# An antibody Fv against a thioredoxin domain-containing protein

The target is a thioredoxin domain-containing protein from Eubacteriales, possibly a single domain of it.

Target sequence: MPITVTNQNFSRIIFSGPNPVLLYFSSPENEISRRQDTILRLFAHEHPEIVIGRINTRKEPSLAAMYGIETIPSIKIFKNGKCTATAAGLQDKPQISRLLIQ

Starting Fv, with heavy (H:) and light (L:) chains each numbered sequentially: VH: QVQLQQSGPELVKPGVSVKISCKASGYTFTRYLMYWVKQRPGQGLEWIGWISPYNGNTKYNEKFKGKATLTADTSSSTASMQLSSLTSEDSAVYFCARLVSTPSDYWGQGTSVTVSS VL: DIVLTQSPASLAVSLGQRATISCRASESVNSSYGLYVNWYQQKPGQPPKLLIYRTDELESGIPARFSGSGSRTDFTLTINPVEADDVATYYCQQNLFGSLTFGSGTKLEIK

A model of the two together, with the target as the first chain:
Amino acid sequence: MPITVTNQNFSRIIFSGPNPVLLYFSSPENEISRRQDTILRLFAHEHPEIVIGRINTRKEPSLAAMYGIETIPSIKIFKNGKCTATAAGLQDKPQISRLLIQ
Amino acid sequence: QVQLQQSGPELVKPGVSVKISCKASGYTFTRYLMYWVKQRPGQGLEWIGWISPYNGNTKYNEKFKGKATLTADTSSSTASMQLSSLTSEDSAVYFCARLVSTPSDYWGQGTSVTVSS
Amino acid sequence: DIVLTQSPASLAVSLGQRATISCRASESVNSSYGLYVNWYQQKPGQPPKLLIYRTDELESGIPARFSGSGSRTDFTLTINPVEADDVATYYCQQNLFGSLTFGSGTKLEIK
Repeated sequence: MPITVTNQNFSRIIFSGPNPVLLYFSSPENEISRRQDTILRLFAHEHPEIVIGRINTRKEPSLAAMYGIETIPSIKIFKNGKCTATAAGLQDKPQISRLLIQ
Repeated sequence: QVQLQQSGPELVKPGVSVKISCKASGYTFTRYLMYWVKQRPGQGLEWIGWISPYNGNTKYNEKFKGKATLTADTSSSTASMQLSSLTSEDSAVYFCARLVSTPSDYWGQGTSVTVSS
Repeated sequence: DIVLTQSPASLAVSLGQRATISCRASESVNSSYGLYVNWYQQKPGQPPKLLIYRTDELESGIPARFSGSGSRTDFTLTINPVEADDVATYYCQQNLFGSLTFGSGTKLEIK
């Protein structure tokens, strides 16, 4: 189950350990974001070692702005606190796996 | 308690620059954007831009590009705005604000800038 | 760019009656981004004070006689009943992806 990310916890989550962190920027009102959420829940089940955080851009517009998000859904990958990959639009499991190895 | 303390009033001549400061306390300065808002006497609120103290990134309302320059100093927890080439249209109260997210928003007390001829 | 059109510009209401302020967004944000509208009160010489966030959520410490509603492009602030302390200017505001827009304001007076 993805962790809800807000201004209060995003730093702790990004630096939560040596495992990759996937931040997913979404809005429940956006149909493509809902499809991405389904894919990420399945991906999370298959890859419990990956920390997956969900940012609701409607509720956290400033946090989305801090990471340069202007479209949703979007994914950012963090390793050791550093952003290593960014993708805009719907990503399937192979695409997500490619982001994680970068 | 979260507090945003702004620098005092400025009375300046046209054509010069002014720098307004906003010192933050009671929260982790780098976790939140700092917004800047203009209000001319008897008029509404206009967004100028924001700065991320985390990485120095900014975004400006297009109307204020070239007029306002936003900076942040993490060692003093202070955000600053420089207004250049001042005209009478720049006479206003300027606010810094940490705006609505989780938790709530907070506003500075405002800094009055008066551009006299 | 989202423009917020606020009406009326001024409003005079008797104590104890209902005040209604409208805010209309120029751009539909329904399916792609979702728009929340916030409502602020401002008294002379003071910074704006948040009343309602995310369209209909009451800010901590704000009396329940303030309420917000709306969706898509049409949003409303309601003050019921109006009290003397409510004399102020009211602004709607949106902040999608951190880009702010304010309505032009509505001045509330007691008649």

All structures and effects on binding described here were computed, and none was measured in a laboratory.

## CDR-L1 and the heavy-chain loops

For the L:Y36W mutant, predicted affinity fell sharply relative to the starting design, which remained the reference. Tryptophan lay against target R58 and K59 in CDR-L1, as tyrosine had. Nearby, L:R54 lost its hydrogen bond to the target K59 backbone, while H:L99 and H:S101 gained bonds to the target. The larger ring may have disturbed its neighbours, but these contacts do not explain so large a drop.

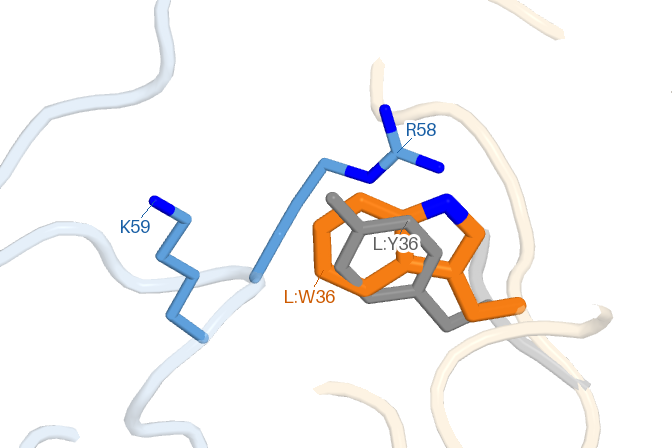
L:Y36W beside target R58 and K59, with the old side chain gray, the new one orange and target residues blue. Dashes in these pictures mark polar contacts in a single prediction; the discussion ignores those that don't recur across predictions.

Predicted binding improved after the joint replacement of H:R31N, H:Y54I and L:Y33L. In CDR-H1, asparagine kept arginine's backbone hydrogen bond to target N7 and its contact with F10, and added bonds to target S11 and the backbone of N7 and Q8. A short amide can both donate and accept, which suits such a polar turn. In CDR-H2, H:I54 met target F10, S11 and F15, whereas tyrosine had rested on M66. L:L33 touched target T57 and E70 in place of I72.

Elsewhere, the H:V100 backbone gained hydrogen bonds to target S62 and L:S32 bonded to the target I72 backbone, although H:Y35 and L:R54 lost bonds. No single replacement could take the credit. All three were carried forward in the new reference.

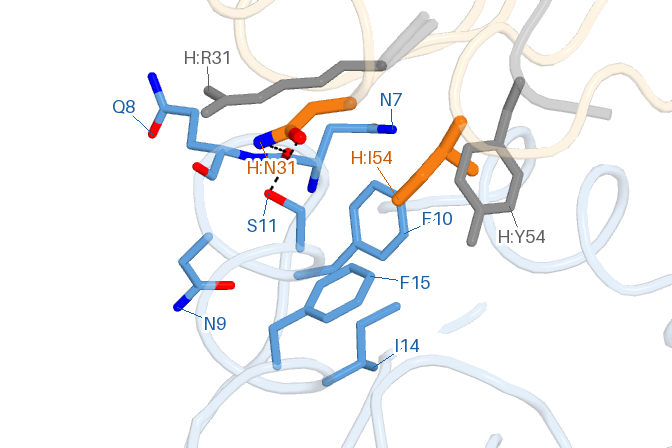
H:R31N and H:Y54I with target N7, Q8, N9, F10, S11, I14 and F15.

## CDR-H1 and its surroundings

H:L33V greatly loosened the binder's modelled grip. Leucine had rested against S62 and M66 on a target helix, but with valine the complex could not be placed reliably. Valine is shorter and branches close to the backbone, so it may have failed to reach that surface.

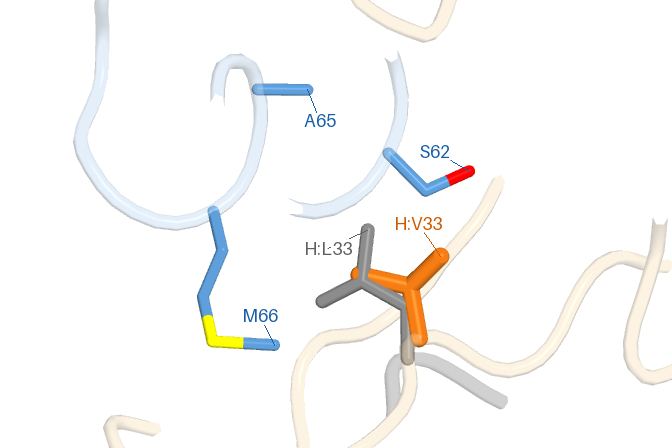
H:L33V near target S62, A65 and M66.

For the H:Y32M mutant, computed affinity dropped far below the reference. Tyrosine had lain against target N7, and with methionine no dependable binding arrangement emerged. A flexible chain was probably a poor substitute for a flat ring that could support both this contact and the shape of CDR-H1.

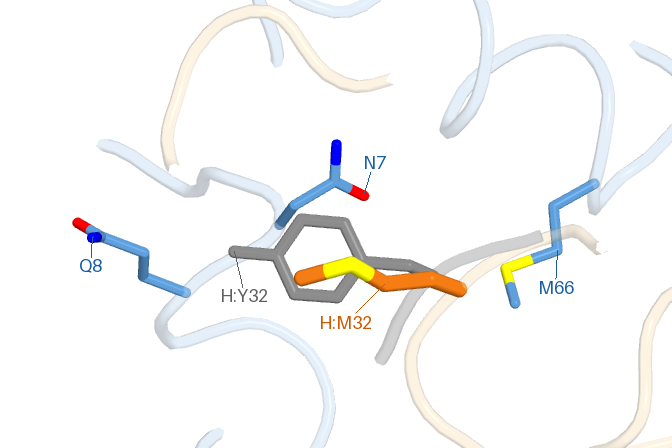
H:Y32M near target N7, Q8 and M66.

After H:Y35L, H:S101A and L:S31T together, predicted binding was much reduced. The original residues had only brushed the target: H:Y35 at S62, H:S101 at N7, E60 and S62, and L:S31 at E70. Of their replacements, only alanine kept a faint contact, with target N7. The hydrogen bonds from H:V100 to target S62 and from H:T102 to target E60 disappeared, and new bonds to the target M66 backbone apparently did not compensate. The blame could not be divided among the three.

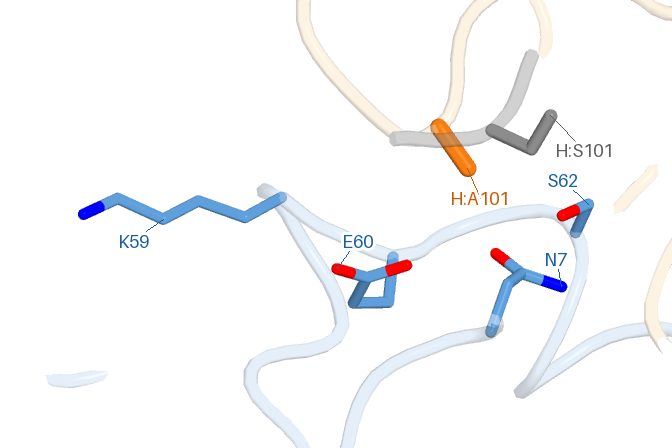
H:S101A with target N7, K59, E60 and S62.

The replacement H:N31S loosened the predicted grip considerably. Serine retained the bond from its own backbone to target N7, but lost asparagine's other bonds to N7, Q8 and S11 and its contact with F10. H:V100 also let go of its bonds to target S62. A small hydroxyl seemed unable to span what the amide had, suggesting that asparagine mattered in its own right.

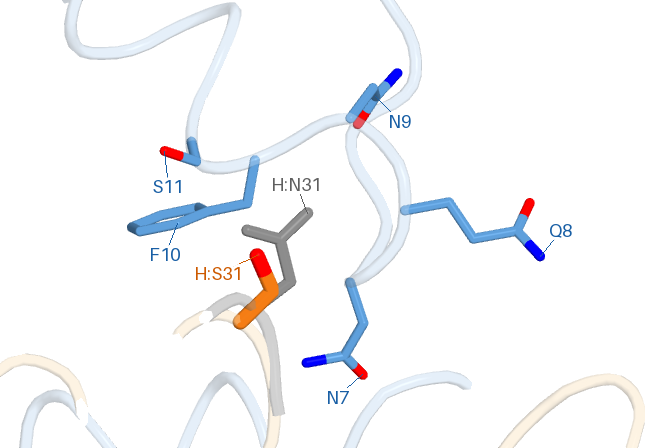
H:N31S with target N7, Q8, N9, F10 and S11.

## Around the target's R58–I72 stretch

For the L:S32G mutant, predicted affinity stayed about level, and the reference kept its serine. Glycine gave up the CDR-L1 hydrogen bond to the target I72 backbone and merely grazed N30. H:V100 lost a bond to target S62, while L:R54 lost its contact with the like-charged target R58. Either the serine's bond was worth little, or relief of that repulsion offset the losses.

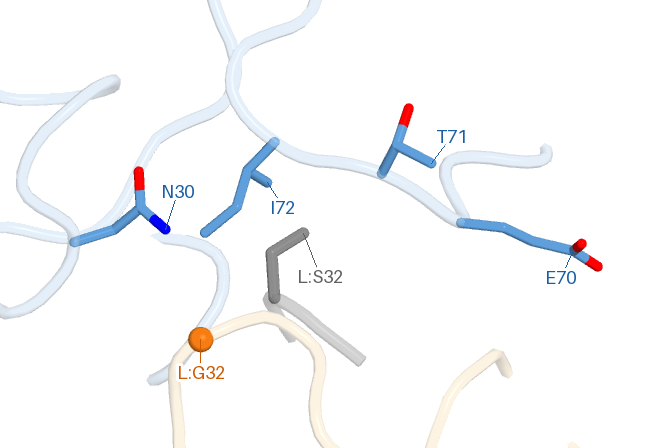
L:S32G with target N30, E70, T71 and I72.

Modelled binding was reduced after H:L99W. In CDR-H3, leucine had scarcely reached target S62, whereas tryptophan pressed against S62 and A65. However, neighbouring H:V100 lost its hydrogen bonds to target S62, and H:N31 lost contact with target F10. The bulky ring probably gained its contacts by pushing more useful ones apart.

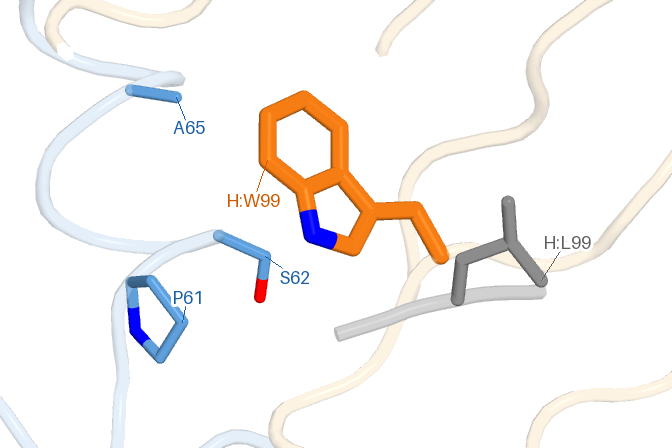
H:L99W beside target P61, S62 and A65.

H:S52A tightened the predicted grip and was carried into the new reference. Serine in CDR-H2 had made only glancing contact with target M66, while alanine settled against it. Methionine offers a largely nonpolar surface, so removing a hydroxyl that would be costly to bury plausibly improved the match.

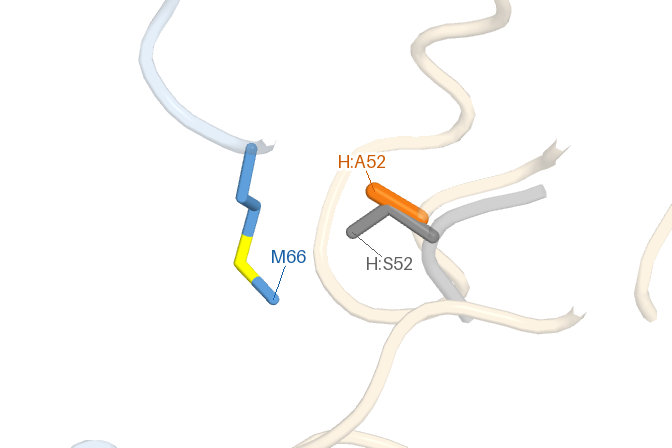
H:S52A beside target M66.

## CDR-H1, CDR-L3 and neighbouring loops

For the H:Y32R mutant, computed affinity fell steeply. Arginine still lay against target N7, but adjacent H:N31 lost hydrogen bonds to target N7 and Q8, and H:V100 lost its bond to the target S62 backbone. H:N57 gained a bond to the target M66 backbone. Taken with the methionine result, this suggested that tyrosine helped hold the loop in position as well as touching the target.

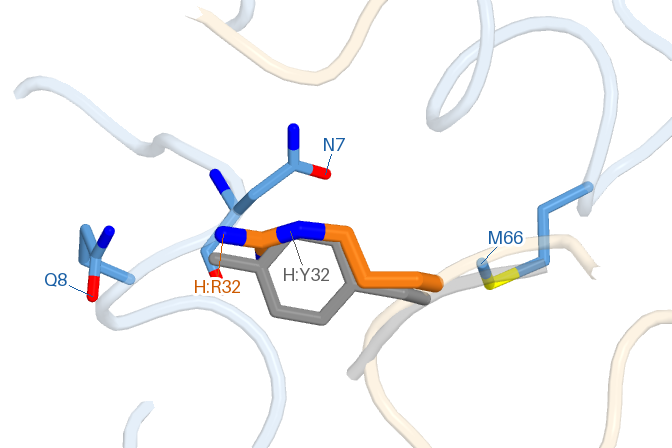
H:Y32R near target N7, Q8 and M66.

After L:G98D, predicted binding was greatly reduced. Glycine in CDR-L3 had just skimmed target A65, and aspartate sat against it, putting a charge beside a methyl group that could not pair with it. H:V100 lost its packing and its backbone-to-backbone bond with target S62, although L:Y36 gained a bond to the target R58 backbone. Crowding, a buried charge or the loss of glycine's flexibility could each have contributed.

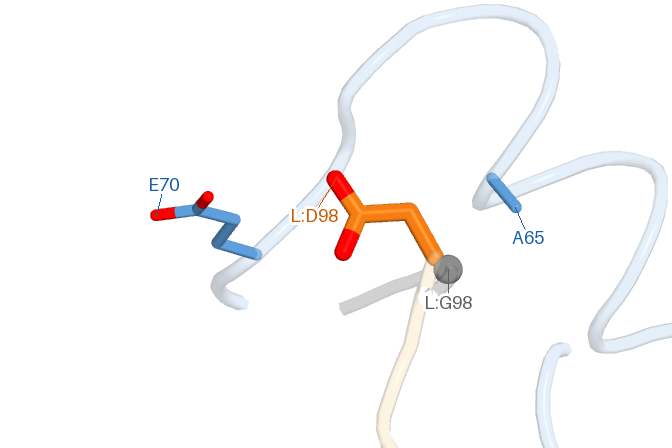
L:G98D with target A65 and E70.

The combination of H:N31S, H:I54Y and L:S32G greatly loosened the modelled grip. The Fv shifted on the target. H:S31 kept only its backbone bond to target N7, H:Y54 met target Y67 where isoleucine had met F10, and L:G32 made no lasting contact. H:V100 came away from target S62, while H:Y35 gained a bond there. Because H:N31S had already been very damaging alone, the result said little about H:I54Y.

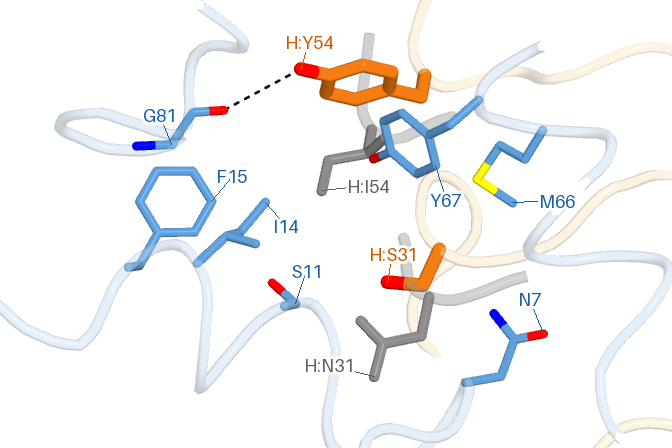
H:N31S and H:I54Y with target N7, S11, I14, F15, M66, Y67 and G81.

## The heavy chain at target S62 and N7

For the H:V100H mutant, predicted affinity rose, and it became the reference. Histidine preserved the CDR-H3 backbone bonds to target S62 and lay against P61, whereas valine had lain against S62. Flat rings often stack well on proline, which may explain the gain. H:Y35 also settled against target S62 and H:T102 against target K59, while L:R54 traded its K59 contact for a salt bridge with target E29.

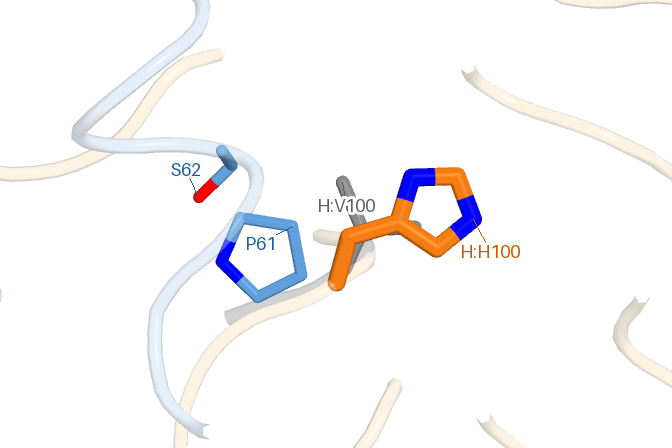
H:V100H beside target P61 and S62.

Computed binding was reduced after H:Y35S. Tyrosine had reached target S62, but serine made no persistent contact, and no other contacts changed. Leucine had also failed to reach the target from here, so the length of tyrosine probably mattered.

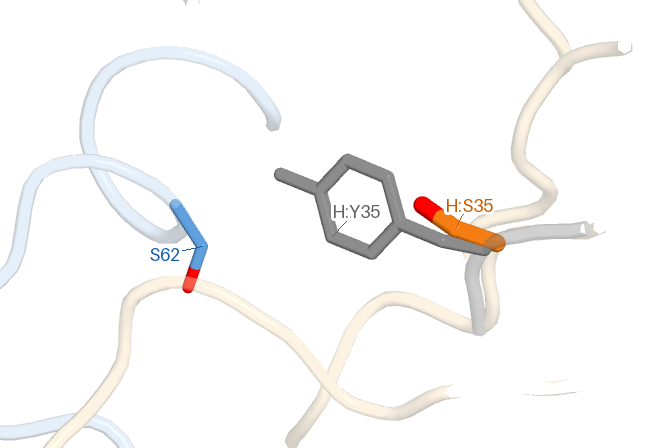
H:Y35S near target S62.

Together, H:Y32I, H:I54Y and L:L33Y loosened the predicted grip severely. In the reference, H:Y32 lay against target N7 and Q8 and bonded to the Q8 backbone, H:I54 touched target F10, and L:L33 touched target E70 and I72. The mutant yielded no trustworthy complex to compare. Losing H:Y32 was a likely contributor, given the earlier replacements there, but its share could not be isolated.

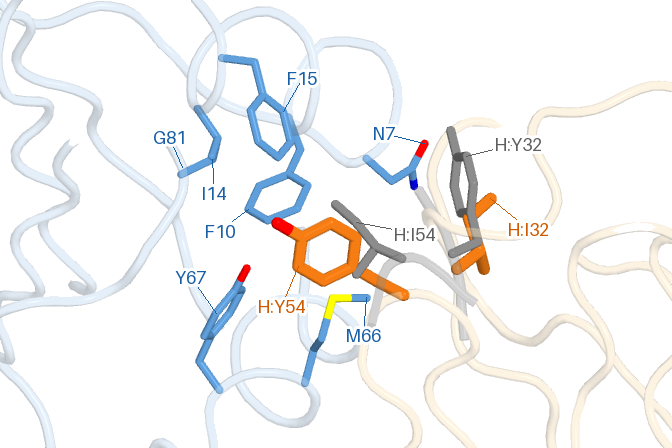
H:I54Y and H:Y32I with target N7, F10, I14, F15, M66, Y67 and G81.

## What the target wants from a binder

The best design carried H:R31N, H:S52A, H:Y54I, H:V100H and L:Y33L. Its interface was modelled with confidence, and its predicted binding was far better than that of the starting Fv.

Final sequence: VH: QVQLQQSGPELVKPGVSVKISCKASGYTFTNYLMYWVKQRPGQGLEWIGWIAPINGNTKYNEKFKGKATLTADTSSSTASMQLSSLTSEDSAVYFCARLHSTPSDYWGQGTSVTVSS VL: DIVLTQSPASLAVSLGQRATISCRASESVNSSLGLYVNWYQQKPGQPPKLLIYRTDELESGIPARFSGSGSRTDFTLTINPVEADDVATYYCQQNLFGSLTFGSGTKLEIK

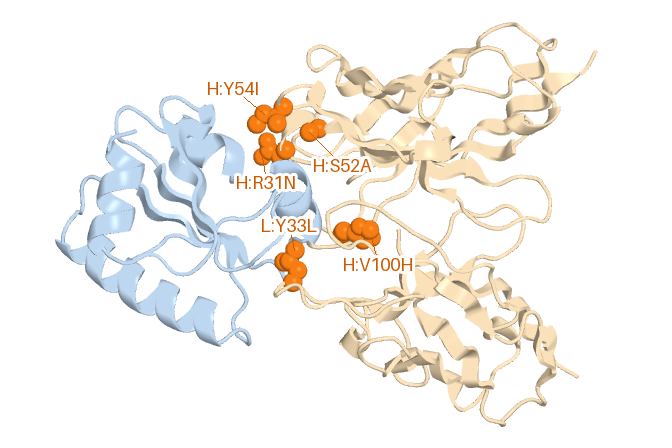
The final complex, with the target pale blue, the binder pale orange and side chains that differ from the start as orange spheres.

At target N7–S11, the predictions favored the amide of H:N31 for hydrogen bonding, with the ring of H:Y32 beside it. H:I54 supplied a nonpolar contact with target F10, though it was never tested alone. Along the target's P61–M66 helix, they favored histidine at H:100 against P61, with its backbone bonded to S62, the long H:Y35 reaching S62, and nonpolar H:L33 and H:A52 against M66. At the edges, H:T102 bonded to target E60, and L:R54 and L:E57 paired with target E29 and R58 respectively.

The predictions disfavored shortening H:N31, H:L33 or H:Y35, replacing H:Y32, placing tryptophan at H:99 or L:36, and placing aspartate at L:98. Many weaker mutants lost the backbone-to-backbone bond between H:100 and target S62, so new contacts appeared worthwhile mainly when they left it intact.